The target is a bacterial DUF1330 domain-containing protein. Its binding site spans strands, helices and loops, mixing aromatic and aliphatic side chains with threonines and arginines.

Target sequence: MTTTKIYAIACASLTLASACLAQPDTASSKGSNAPYNEGPVWTLTMVKTKTGLGDDYLKQITGTVKPVYDEEKKQKVILDYKILNGEASGPQDFNILILVEYPNWAAFDNLRDKMDPIVEKIMGTEDQRRATAVKRLDIREILGTKTMREITLK

The starting design is a helical minibinder of 94 residues: MKELTKSEVKKLAEFLDAVDSLKDEDLKAFVLSAYQSNVSHSSSLKSALSRIQNDVMIFFMDSDNEEEFDESLEMLDFLDELLEEIEEEEEEEE

All structures and effects on binding described here are computed, not measured. Each variant is made from, and compared with, the best design so far, called the template.

What happens when N65->F puts an aromatic ring in the binder's loop between helices 3 and 4? The mutation is predicted to be neutral. N65 only grazes target A133, and phenylalanine finds no lasting partner. Nearby, backbone hydrogen bonds to target R129 appear while binder D62 loses its salt bridge to target R136, possibly an even trade. The starting design remains the template.

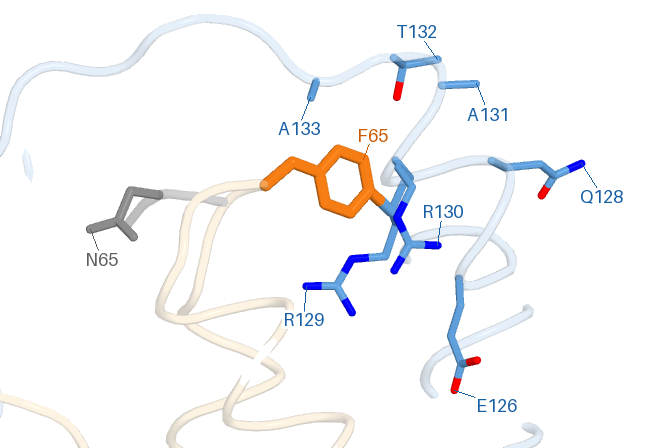
N65->F near target R129 and A133, with the old side chain in gray (overlaid on the new pose), the new one in orange and target residues in blue. Here and below, any dashes link polar atoms that lie close in one sampled model; some don't hold up in repeat predictions, and the text doesn't count them.

How does H41->Q fare in the loop after helix 2? It ranks about the same and is not kept. Histidine lightly brushes target D25, W105 and T147, whereas glutamine rests against W105 and hydrogen-bonds to the T147 backbone. These closer contacts do not explain the unchanged ranking.

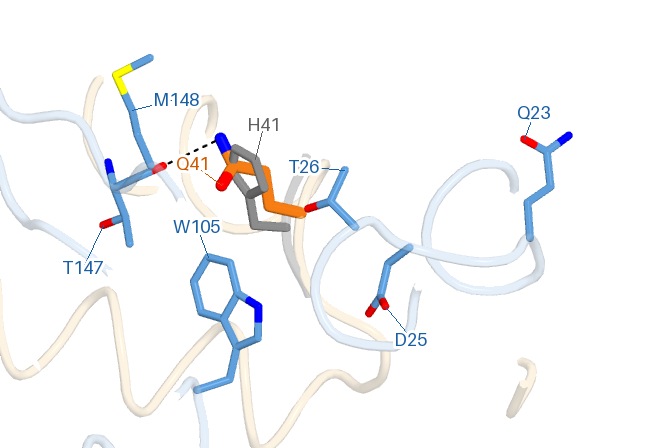
H41->Q beside target D25, W105 and T147.

Does it matter if E66->D shortens an acid in helix 4? The predicted effect is neutral, so E66 stays. Glutamate reaches target V134, while aspartate only skims A133. Salt bridges from the binder to target R136 also disappear, perhaps offset by new contacts with target L14 and R129.

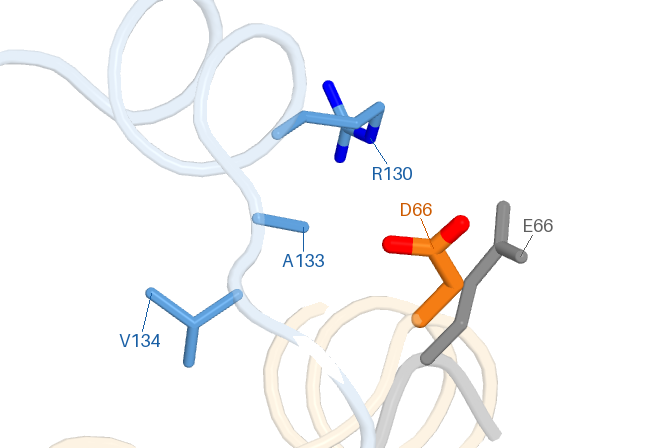
E66->D with target R130, A133 and V134.

What does L16->F do in helix 1? The variant ranks level with the template and is set aside. Leucine lies against target I9, and phenylalanine holds no stable contact, suggesting that this interaction contributes little.

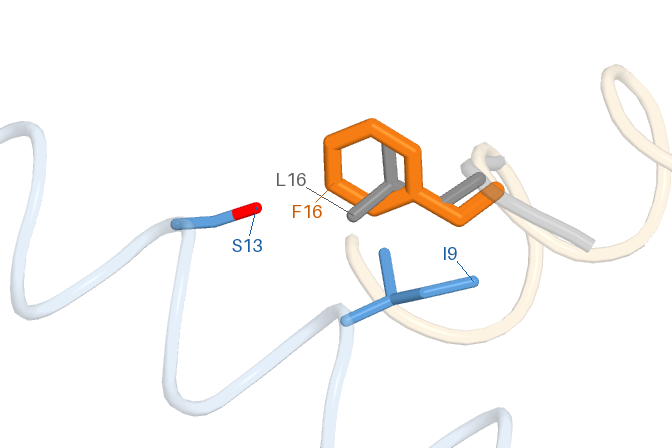
L16->F near target I9 and S13.

What if D26->E lengthens an acid in helix 2? This is expected to enhance affinity, and the variant becomes the template. Aspartate sits near the like charge of target E141. Glutamate, one methylene longer, packs against E141, forms a salt bridge with target R140 and hydrogen-bonds to the backbone of target I142. The extra reach probably brings the charge to more suitable partners. Binder N65 also gains a backbone hydrogen bond with target A133.

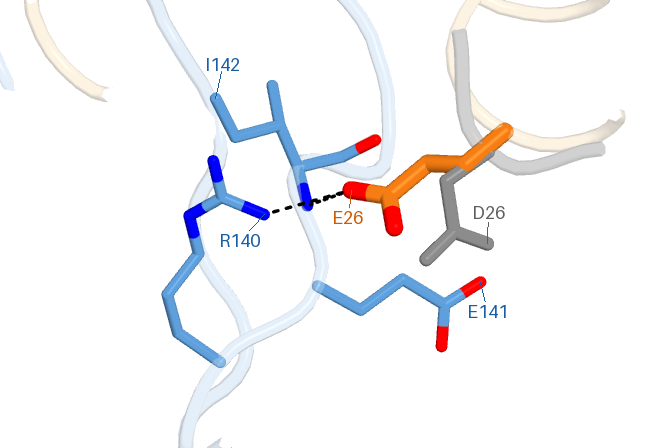
D26->E with target R140, E141 and I142.

How do M61->L in helix 3 and S63->A in the next loop perform together? They outperform the template in silico, and both are carried forward. Leucine retains methionine's contacts with target V65, V68 and Y69, though here not with M123. Alanine loses serine's backbone hydrogen bond to target R136. Elsewhere, binder I58 meets target T45, and binder N54 loses a hydrogen bond to target Y102. The less flexible leucine may suit this hydrophobic patch, but neither mutation can be credited separately.

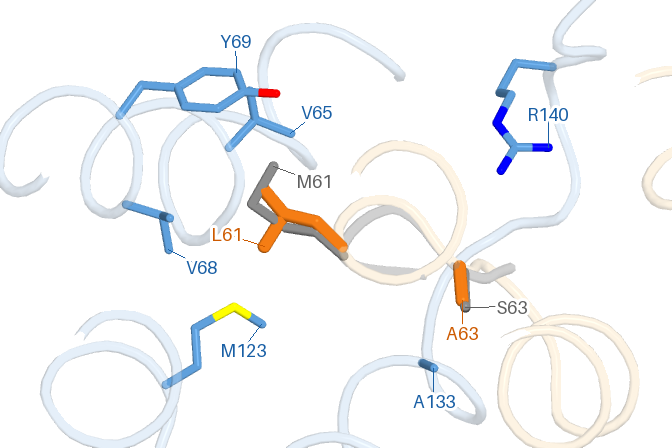
M61->L and S63->A with target V65, V68, Y69, M123, A133 and R140.

What follows when R51->V replaces a long, charged side chain in helix 3? The variant is predicted to bind better and becomes the template. Valine keeps arginine's contacts with target W105 and F108 and adds T147. Binder S50 now lies against F108, and binder N54 regains its hydrogen bond to target Y102. A compact, nonpolar residue plausibly lets the helix settle against these rings without burying a charge.

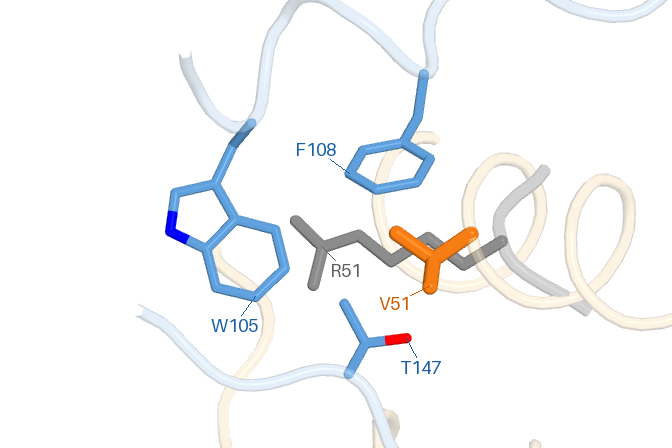
R51->V among target W105, F108 and T147.

And what of valine at a loop position, through D64->V? It is predicted to be neutral, and D64 stays. Aspartate forms a salt bridge with target R140 but lies near the target's acidic D138. Valine instead packs against target R136, D138 and R140, while neighboring binder residues lose polar contacts. Removing attraction and repulsion together may leave little net change.

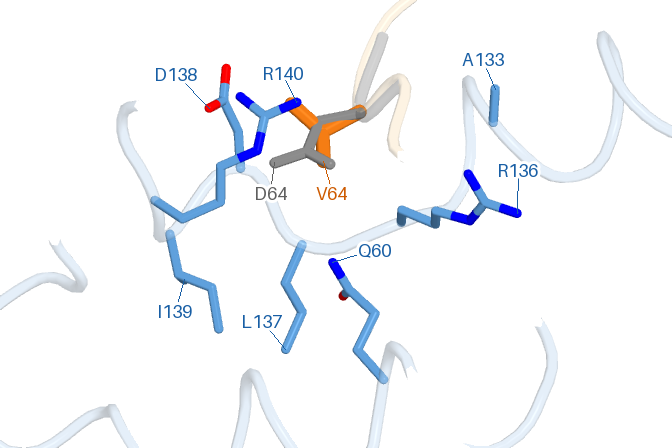
D64->V beside target R136, D138 and R140.

What happens when H41->Q is paired with S43->I? The pair is predicted to be beneficial and enters the template. Neither old residue holds a steady contact, but both new ones lie against target W105, and Q41 hydrogen-bonds to the backbone of target T147. Binder S37 and N38 also gain hydrogen bonds to T147, with S37 touching target K146. Since H41->Q alone is neutral on an earlier template, isoleucine's nonpolar surface may supply the gain, or the mutations may need each other.

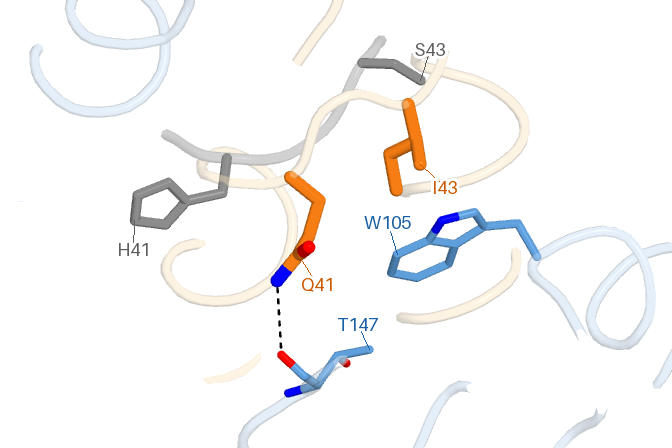
H41->Q and S43->I with target W105 and T147.

How does helix 3 respond to D55->L? The ranking is essentially unchanged, so the template keeps D55. Aspartate touches and hydrogen-bonds to target T145, while leucine packs against target T43 and T145. Added nonpolar contact may compensate for the lost bond.

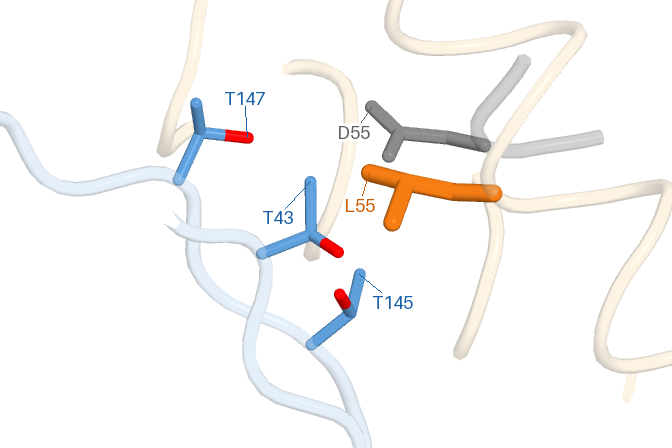
D55->L with target T43, T145 and T147.

What if D55->L comes with Q36->Y in helix 2? This variant ranks worse and is dropped. L55 packs as before, and tyrosine only grazes target I9, where glutamine has no stable partner. The binder shifts, separating its I43 from target W105 and its L76 from target R112. Because D55->L alone is neutral, tyrosine is implicated, at least in this combination, although its own contacts do not explain the shift.

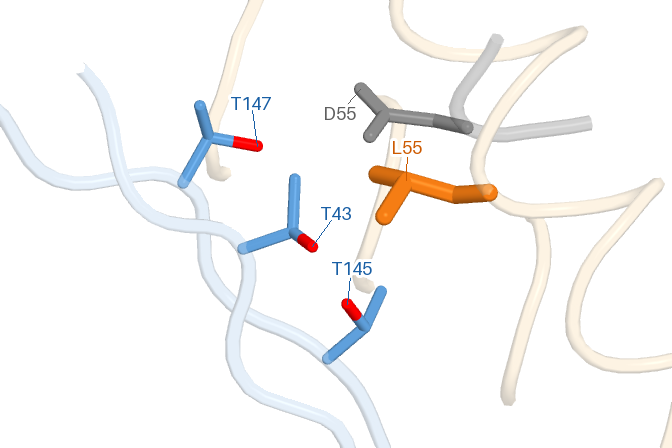
D55->L in the paired variant, near target T43, T145 and T147.

Does moving a side-chain branch with L73->I matter in helix 4? It is predicted to be neutral, and L73 stays. Both isomers rest against target E126, so this contact seems tolerant of either shape.

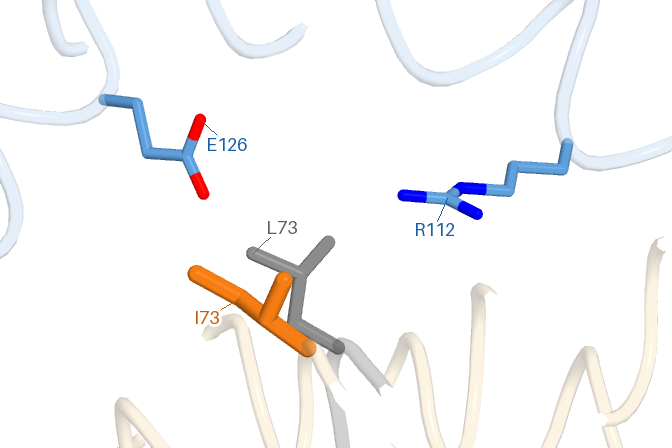
L73->I near target R112 and E126.

What does S37->G do in helix 2? It is predicted to be strongly deleterious and is not adopted. Serine packs against target K146 and hydrogen-bonds to the backbone of target T147; glycine does neither. The binder moves, its S33 and N38 lose hydrogen bonds to the same target strand, and its Q41 leaves target W105. The small hydroxyl appears to anchor a wider network, and glycine's flexibility may also weaken the helix.

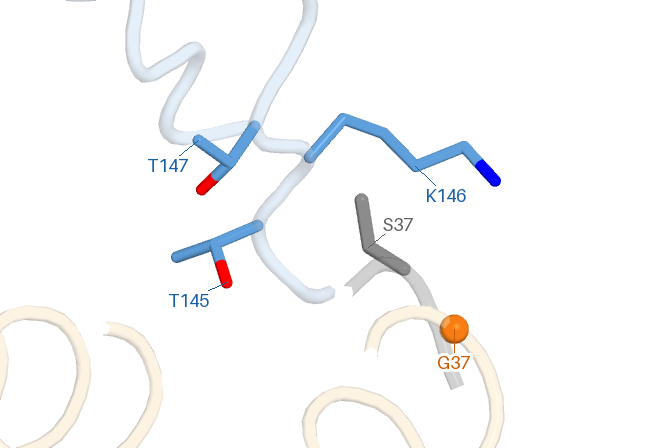
S37->G beside target T145, K146 and T147.

What happens when I58->F enlarges a hydrophobic residue in helix 3? The mutation is expected to enhance affinity and joins the template. Isoleucine scarcely reaches target T43, T45 and Y69, whereas phenylalanine nestles against target T45, V65, I98 and I142. The ring probably fills a largely nonpolar hollow. Binder F60 also gains contact with target R129, while binder L76 loses its packing against target R112.

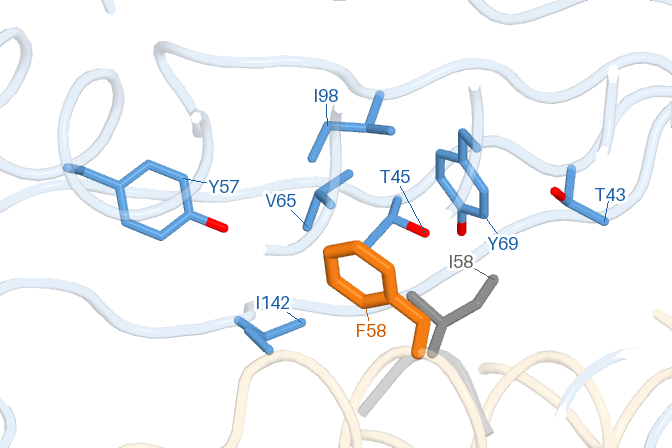
I58->F among target T45, V65, I98 and I142.

How does D64->V fare on this template? It again ranks about the same and is not kept. Valine exchanges the salt bridge to target R140 and the like-charge approach to target D138 for packing against both, still touching R136. Binder F69 loses contact with target A133. Gains and losses seem to balance here too.

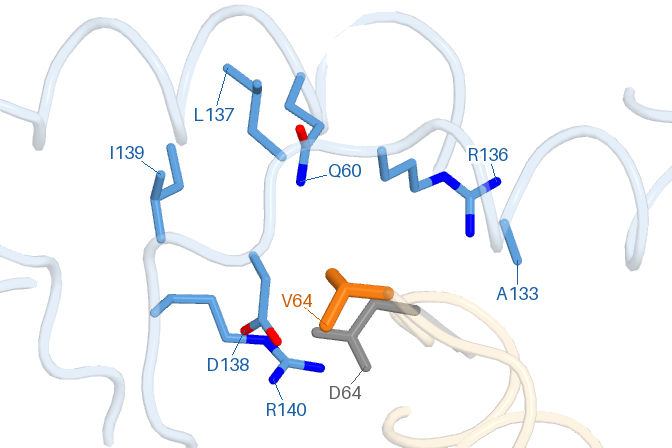
D64->V with target R136, D138 and R140.

What is the effect of E26->D together with I43->T? The pair is expected to reduce affinity, so the template stands. Aspartate gives up glutamate's bonds to target R140 and I142 and sits near the negative charge of E141. Threonine, smaller and more polar than isoleucine, loses contact with target W105. The first mutation reverses an earlier predicted gain, but this variant cannot apportion the loss.

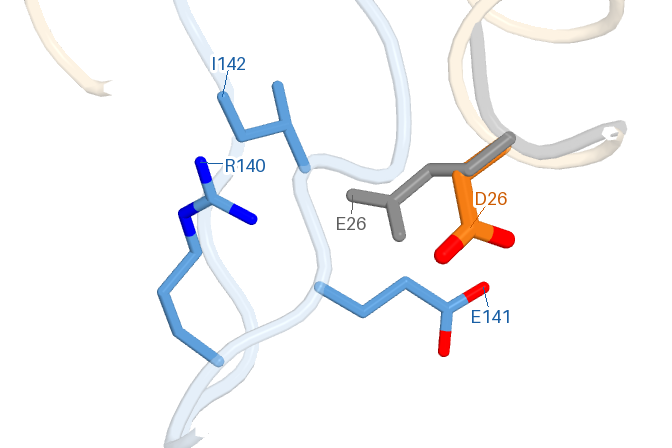
E26->D beside target R140, E141 and I142.

How do S50->N in helix 3 and L73->I work together? They are predicted to be neutral, and neither is retained. Asparagine keeps serine's contact with target F108 and adds packing and a hydrogen bond to target D109, while isoleucine, like leucine, touches target E126. The new bond may do little more than replace one to water.

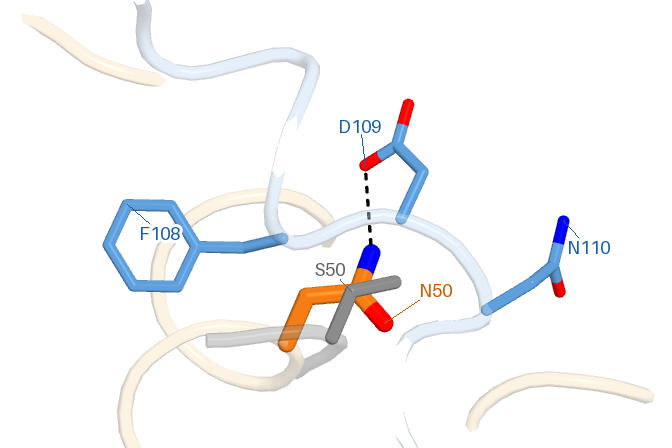
S50->N with target F108, D109 and N110.

What happens when D77->H removes a negative charge from helix 4? The variant ranks alongside the template, which keeps D77. Aspartate forms a salt bridge with target R112, which histidine merely brushes. Binder D80 also pairs with that arginine and may cushion the loss.

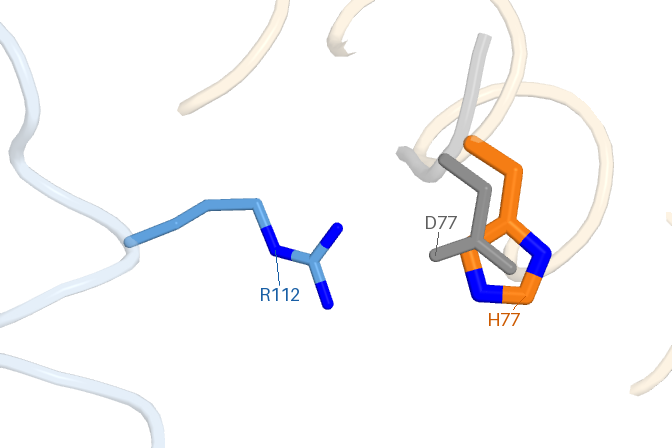
D77->H beside target R112.

The best design overall carries D26->E, H41->Q, S43->I, R51->V, I58->F, M61->L and S63->A. It ranks far better than the start, and its interface is predicted with confidence.

Its sequence is: MKELTKSEVKKLAEFLDAVDSLKDEELKAFVLSAYQSNVSQSISLKSALSVIQNDVMFFFLDADNEEEFDESLEMLDFLDELLEEIEEEEEEEE

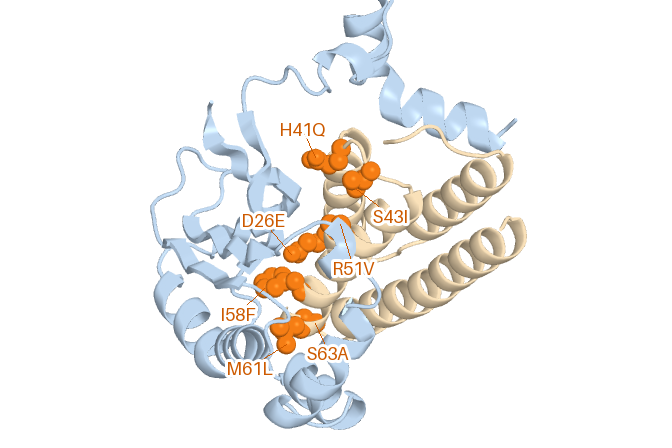
The final complex, with the target in pale blue, the binder in pale orange and side chains that differ from the start as orange spheres.

Against this target, the predictions favor hydrophobic side chains on helix 3 that are sized to their surroundings: compact V51 against target W105 and F108, and aromatic F58 against target T45, V65, I98 and I142. Binder L61, beside target V65 and V68, is favored together with A63. In the loop before helix 3, Q41 and I43 are likewise favored as a pair, covering target W105.

On helix 2, the predictions favor polar groups that reach the target's backbone. Position 26 does better with glutamate, long enough to engage target R140 and I142, and position 37 with serine, bonded to target T147. Binder acids also face target R112, R130 and R140, although D64 and D77 can each be replaced with little predicted effect. The changes to avoid are glycine at 37, aspartate at 26 (alone or with threonine at 43), and tyrosine at 36 alongside leucine at 55.